Student: The target is a bacterial 3,4-dihydroxy-2-butanone 4-phosphate synthase: MFDRIEDALEDLRQGRIVIVCDNEDRENEGDFVCLAELSSPEVINFMAKEGRGLICVPITKKLAEKLRLDPMIENNTDSHGTAFTVSIDHVETTTGISAFERSLTIRKMLDKKATGGDFKRPGHVFPLIANNGGVVERAGHTEAAVDLARLCGSPPAGVICEIMNEDGTMARVPDLKKLANKFDMRMITIADLIQYSLKHDSLVQKR

The starting design is an 81-residue minibinder: MSYAEKYGLEKYSDDYVELYYRVANFFLRRKDSKRAIRQFILKQDKYHARMMLDVLLVVAKRRGGGYEDLVELAEELLAAI

Structure prediction before any mutation:
């Protein structure tokens, strides 16, 4: 059974991680998600260790333009394509790979005065450009993370990590349930987030 | 054991081998993986492009059958850069 969106939002506001599954089937794949604003080194380390996937940072198109982070896949007619940008490290990092330095890079992206010149390329943080229409328009983890951040009252950027088993296979809902119980994490679906947004998010409502 | 040592890629720094191992696995799960890989590689400098392609070949070969088109793409791009 999946948790309520309201409870997941509260956990996110406290700097906690939630698990987001991309559909309601019992074999859903899931991502760890946290708010980019609250992506402490401890959170980044946890995601990398326990998720085993690539740390990505969903952002708005506006933030991508501000930091001059262009999509690598420019033809956007494919509804399956994730808008991947060049990877980055903040210029103050050394190697850029530690949880501390990835956290610094992510949090520096949100600095009001940040510019594209503040970041080295390539790096160890992977921005993803979310569809402006949010999860209602594209039901992906990229859009879900940005929408969740906005619904929390946080800058609309998140941090995600795909969750894999130790053997390299993708964790499915039974695996994700065990993980959620082990670490006392909320677990929600994108389908429920869409329903929540249709009822509660004035930015989703049509003009 | 480091990622570079584990996969026979000691000519590269371990932190980038690990990063590109995770990047390769990320792309291989996408339906449009060939186009995504090509576009990602074409935006890298030559050193990182070569490293990523070497890592992709390791990952593809370890997964076994079903990745022959991606192996061919990686070999094509290695010859071109």
């Amino acid at each position: 059974m999946f948790d309520r969106i309201e409870d997941a939002l509260e956990d996110l506001r406290q700097g906690r991680i939630v698990i987001v599954c991309d559909n309601e089937d019992r074999e859903n794949e899931g991502d760890f998600v946290c708010l980019a604003e609250l992506s402490s080194p401890e959170v980044i380390n946890f995601m990398a260790k326990e998720g085993r996937g690539l740390i990505c940072v969903p952002i708005t198109k506006k933030l991508a333009e501000k930091l001059r982070l262009d999509p690598m896949i420019e033809n956007n007619t494919d509804s399956h394509g994730t808008a991947f940008t060049v990877s980055i490290d903040h210029v103050e990092t050394t190697t850029g790979i530690s949880a501390f330095e990835r956290s610094l890079t992510i949090r520096k992206m949100l600095d009001k005065k940040a510019t594209g010149g503040d970041f080295k390329r390539p790096g160890h943080v992977f921005p993803l450009i979310a569809n402006n229409g949010g999860v209602v328009e594209r039901a992906g983890h990229t859009e879900a993370a940005v929408d969740l951040a906005r619904l929390c009252g946080s800058p609309p950027a998140g941090v995600i990590c795909e969750i894999m088993n130790e053997d390299g296979t993708m964790a499915r809902v039974p695996d994700l349930k065990k993980l959620a119980n082990k670490f006392d994490m909320r677990m929600i679906t994108i389908a429920d987030l869409i329903q929540y947004s249709l009822k509660h998010d004035s930015l989703v409502q049509k003009r | 054991m480091s990622y570079a040592e584990k996969y026979g890629l000691e000519k590269y720094s371990d932190d980038y081998v690990e990063l590109y191992y995770r990047v390769a696995n990320f792309f291989l799960r996408r339906k449009d993986s060939k186009r995504a890989i090509r576009q990602f590689i074409l935006k890298q400098d030559k050193y990182h492009a070569r490293m990523m392609l070497d890592v992709l070949l390791v990952v593809a070969k370890r997964r076994g059958g079903g990745y022959e088109d991606l192996v061919e793409l990686a070999e094509e791009l290695l010859a071109a850069i």

How does it sit?

Tutor: Its second helix lays L19, V23, F26 and F27 across a hydrophobic patch formed by target L54, F84 and F126, while R29 and R30 form salt bridges with target E162. Its third helix covers the target loop around M72 and I73. All structures and outcomes here are computed, with no experimental check. Each design is compared with the parent sequence, the best so far.

Student: Does L19K+Q39K do anything to binding?

Tutor: Yes, it is predicted to weaken it greatly, leaving no reliable pose. Binder L19 rests on target H124 and F126, where burying a charge is probably costly. Q39 only grazes the target, but its mutation may contribute.

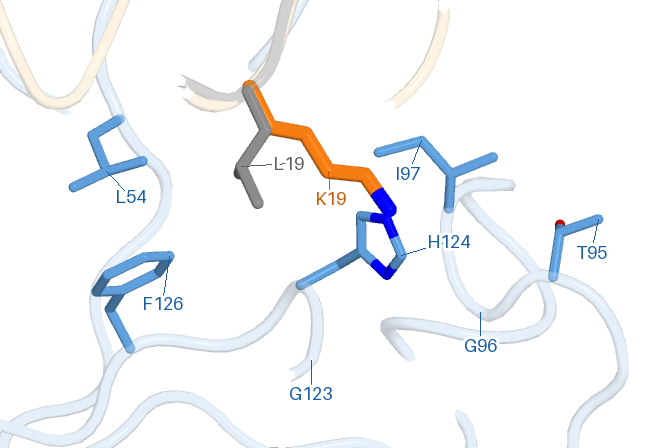
L19K overlaid on the parent's pose near target H124 and F126, with the old side chain gray, the new orange and target residues blue. The close-ups each come from a single predicted structure, whose polar contacts are dashed; the text goes by what most predictions agree on, which may be fewer bonds.

Student: Would Y16S+L19E+R29V bind any differently from the parent sequence?

Tutor: Yes, far more weakly in the prediction, with no dependable placement. It removes the ring touching target H124, puts a charge at position 19 and gives up a salt bridge to target E162. Any of these could matter.

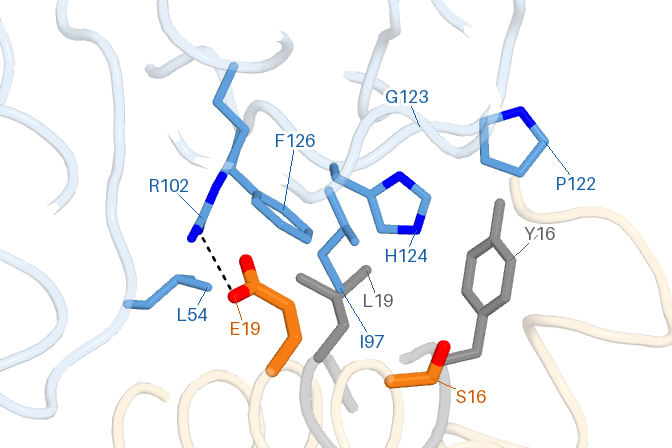
L19E and Y16S beside target I97, H124 and F126.

Student: Would Y20E+A36E be a stronger or weaker candidate?

Tutor: Much weaker, it seems, as the model cannot place it confidently. Binder Y20 has no steady contact, but A36 touches target I73, and a carboxylate may suit that nonpolar neighbor poorly.

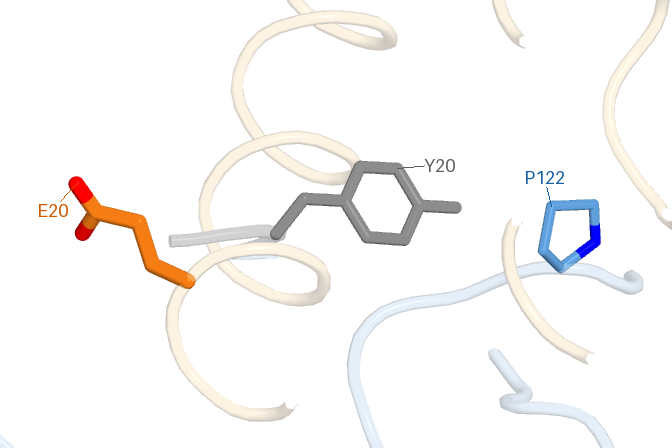
Y20E overlaid on the parent's pose near target P122.

Student: Does R22D+V23S+R35L affect binding?

Tutor: Yes, predicted binding drops sharply and the pose becomes uncertain. Binder R22 hydrogen-bonds to the backbone of target A48 and G53, which aspartate is ill equipped to do. Serine also brings a hydroxyl to where V23 meets target L54 and F126. R35 is peripheral, though the effects cannot be separated.

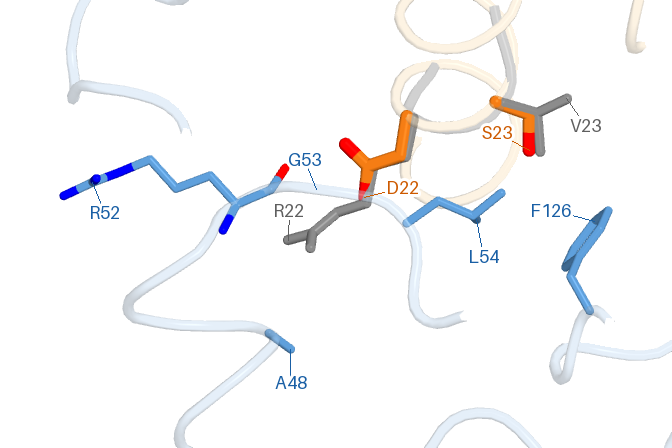
R22D and V23S overlaid on the parent's pose by target A48, G53, L54 and F126.

Student: Would Y16D+R22K bind differently?

Tutor: Yes, much more strongly by prediction, and it becomes the parent sequence. Binder K22 still lies against target R52, G53 and L54 but lacks arginine's hydrogen bonds, and D16 only brushes target I97 and H124. Those losses hardly explain a gain. Binder R30's new contacts with target G81, T82 and F84 might.

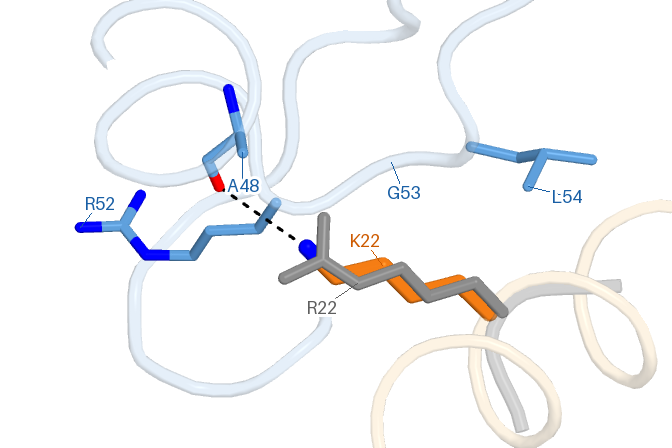
R22K beside target R52, G53 and L54.

Student: Is K22I+F27W a stronger or weaker candidate?

Tutor: Far weaker, it seems, with no trustworthy pose. Branched isoleucine may fit poorly along target R52 to L54, or tryptophan may be too large where binder F27 meets target F84.

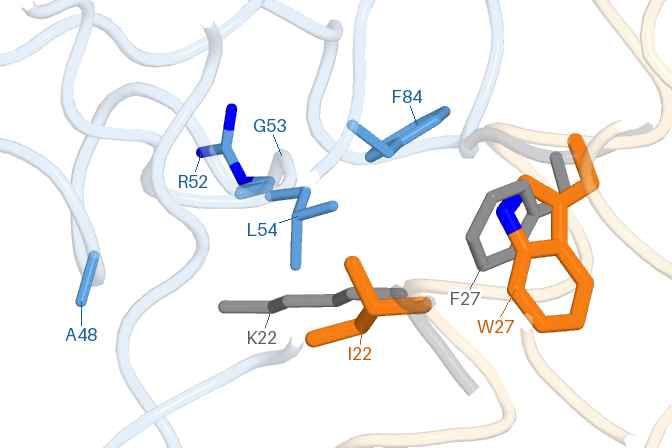
K22I and F27W near target R52, L54 and F84.

Student: Does A36Q do anything to binding?

Tutor: Yes, it greatly weakens modelled binding. Binder A36 sits against target F84, whereas glutamine only skims target I73, G81 and T82, and binder R30 loses its hold on target G81 and F84. In this pose, the longer side chain apparently finds no good partner.

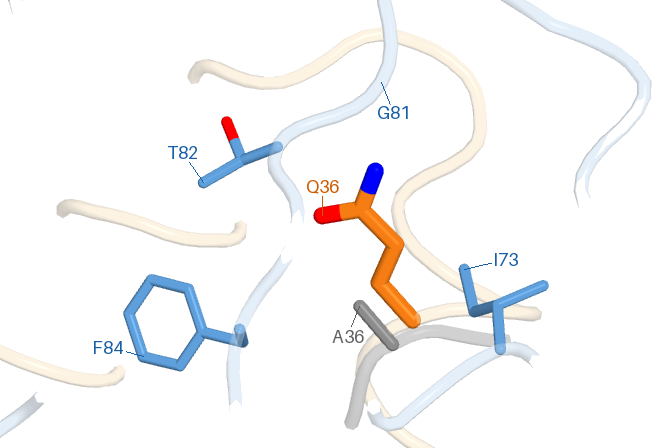
A36Q among target I73, G81, T82 and F84.

Student: Would D16Y+D32F+A60F bind any differently?

Tutor: No, essentially no differently in the prediction, so the parent sequence stays. The pose shifts, binder Y16 hydrogen-bonds to target H124, and F32 reaches target T82 and F84, while F60 makes no lasting contact. Lost contacts, such as binder L19 with target I97, may offset the gains.

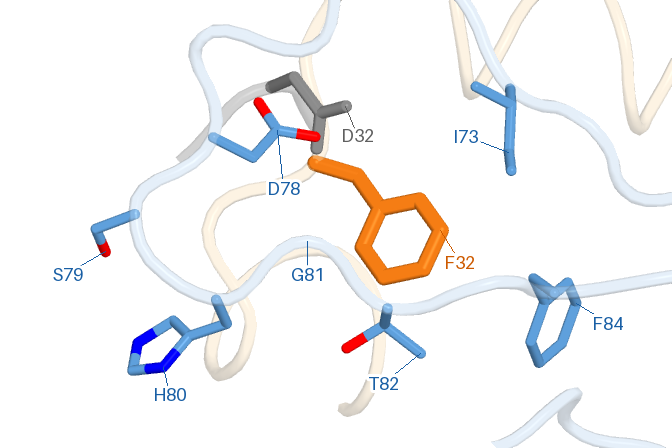
D32F near target I73, T82 and F84.

Student: Would D16Y+V23A+D32F be stronger or weaker?

Tutor: Stronger, the model suggests, and it becomes the parent sequence. In a shifted pose, binder Y16 lies along target P122 to H124, F32 meets target F84, and D15 gains a hydrogen bond to target H124. A23 retains valine's contacts with target L54 and F126. Its smaller size may let the helix settle, but this design also lacks A60F, so the credit is uncertain.

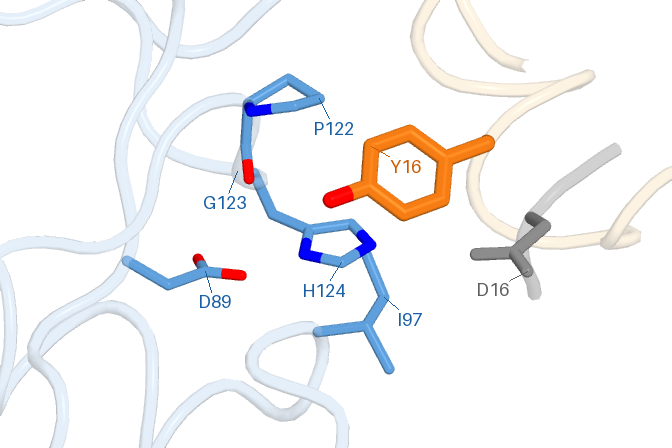
D16Y beside target P122, G123 and H124.

Student: Does R35H+D45N change binding?

Tutor: Not really, it is predicted to be neutral and is not kept. Binder H35 picks up target E74, position 45 loses a glancing contact with target P122, and binder Y16 loses its hydrogen bond to that proline's backbone. The mutated positions look peripheral in this pose.

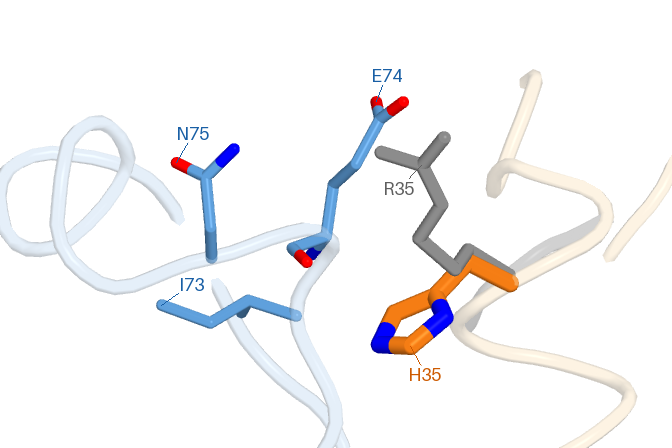
R35H near target I73, E74 and N75.

Student: Would Y20W+A36W bind differently?

Tutor: Yes, more weakly, by prediction. Binder W20 reaches target F126 and W36 adds target M72, but binder D15 loses its bond to target H124 and Y16 slips off target G123. The bulky rings may gain local contact at the expense of the overall fit.

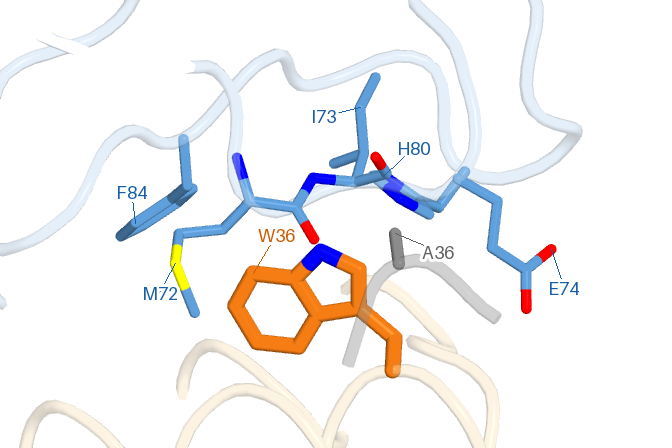
A36W beside target M72 and F84.

Student: Is R29M+I37L a stronger or weaker candidate?

Tutor: Much weaker, it seems. Binder M29 still touches target M170 but cannot make arginine's salt bridge to target E162, a likely cause. L37 also loses isoleucine's faint contact with target F84, so the charge is not tested alone.

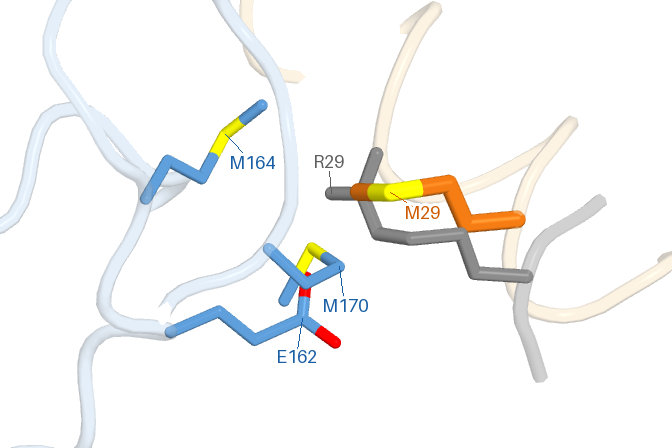
R29M near target E162, M164 and M170.

Student: Does D15E do anything to binding?

Tutor: Yes, it weakens it in the model. Glutamate keeps the charge and the contact with target I97 but loses the hydrogen bond to target H124, and neighboring binder Y16 loses contacts too. The extra methylene probably spoils the geometry.

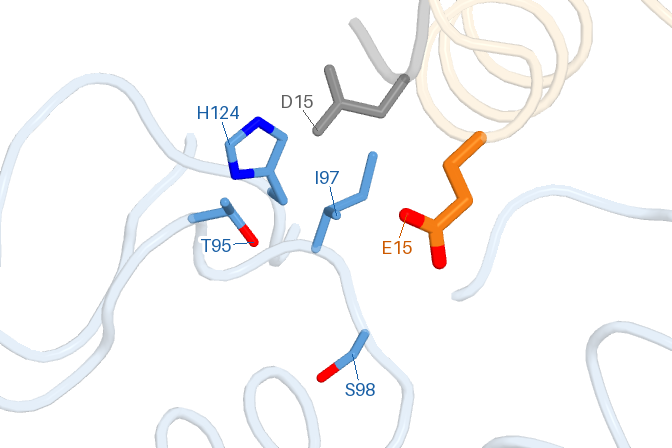
D15E beside target I97 and H124.

Student: Would A36Q make this parent sequence bind differently?

Tutor: Yes, far more strongly by prediction, and it is carried forward. Glutamine now hydrogen-bonds to the backbone of target M72 and nestles against target I73 and F84, while binder R35 gains a bond to the backbone of target E74. The mutation that hurt earlier helps here, probably because D16Y+V23A+D32F shifted the pose and brought a partner within reach.

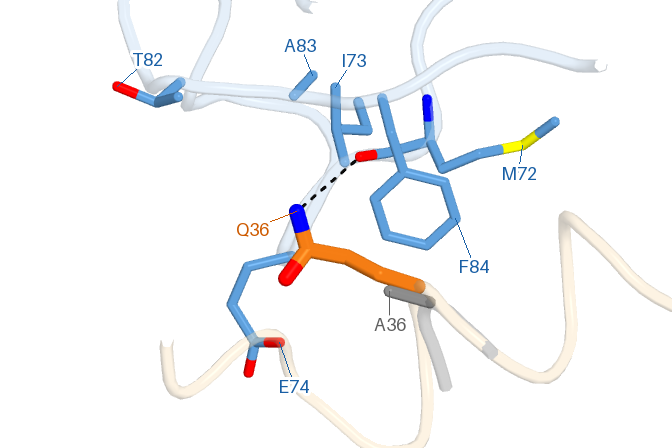
A36Q among target M72, I73 and F84.

Student: Would Q36R be stronger or weaker?

Tutor: Weaker, it seems. Arginine gains a salt bridge to target D78 and a bond to the backbone of target T82, but leaves target M72, and binder A23 lifts off target L54 and F126. The new polar contacts apparently do not repay the lost fit.

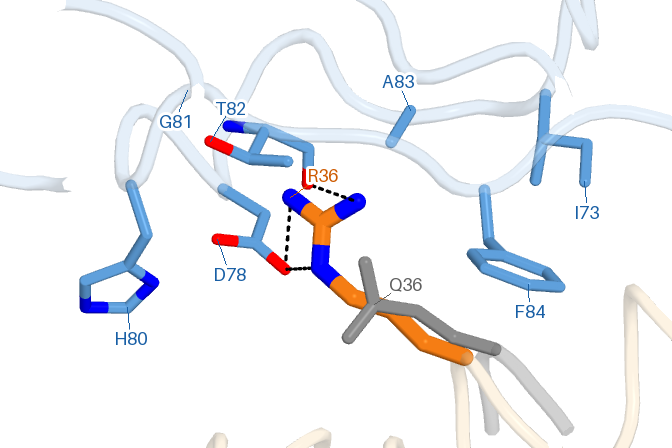
Q36R near target D78, T82 and F84.

Student: Does Y16Q affect binding?

Tutor: Yes, it is predicted to weaken it. Tyrosine lies against target G123 and H124, while glutamine only grazes target I97 and H124, and binder D15 loses its hydrogen bond. The ring seems to steady this pose, although an earlier parent did well with aspartate here.

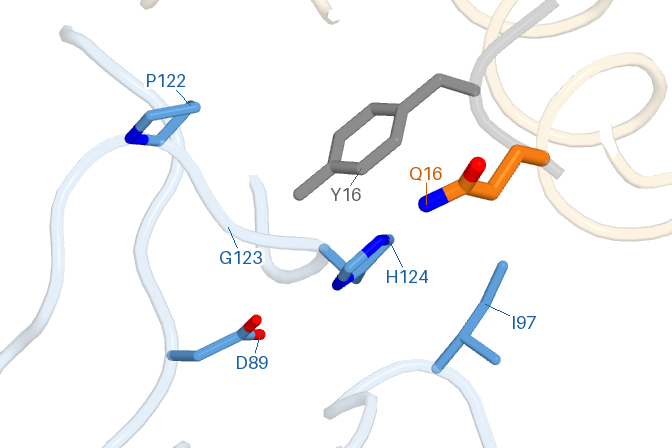
Y16Q near target I97, G123 and H124.

Student: Which design comes out best?

Tutor: The one carrying R22K+V23A+D32F+A36Q, with Y16 restored. It has a confidently modelled interface and is predicted to bind far better than the start: MSYAEKYGLEKYSDDYVELYYKAANFFLRRKFSKRQIRQFILKQDKYHARMMLDVLLVVAKRRGGGYEDLVELAEELLAAI

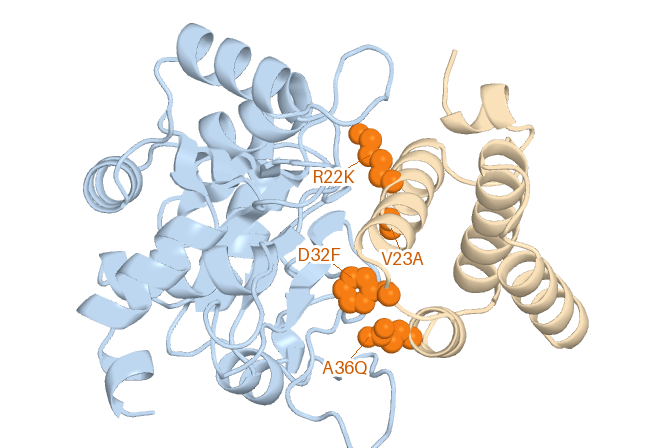
The whole final complex, with the target pale blue, the binder pale orange and side chains that differ from the start as orange spheres.

Student: What does this target want from a binder?

Tutor: The predictions favor nonpolar cover for target L54, F84 and F126, supplied by binder L19, a small A23, and phenylalanines at 26, 27, 32 and 40. Around that, they favor binder D15 and Y16 at target H124, K22 at the backbone of target R52, and arginines at 29 and 30 facing target E162. Binder Q36 suits the backbone of target M72, provided the pose lets it reach.

They disfavor lengthening D15, replacing Y16 with glutamine or putting arginine at 36. Designs with a charge at 19, added tryptophans at the interface, or no positive charge at 22 or 29 also fare poorly, though always with other mutations present. Above all, the predictions suggest avoiding a new contact that costs the surrounding fit.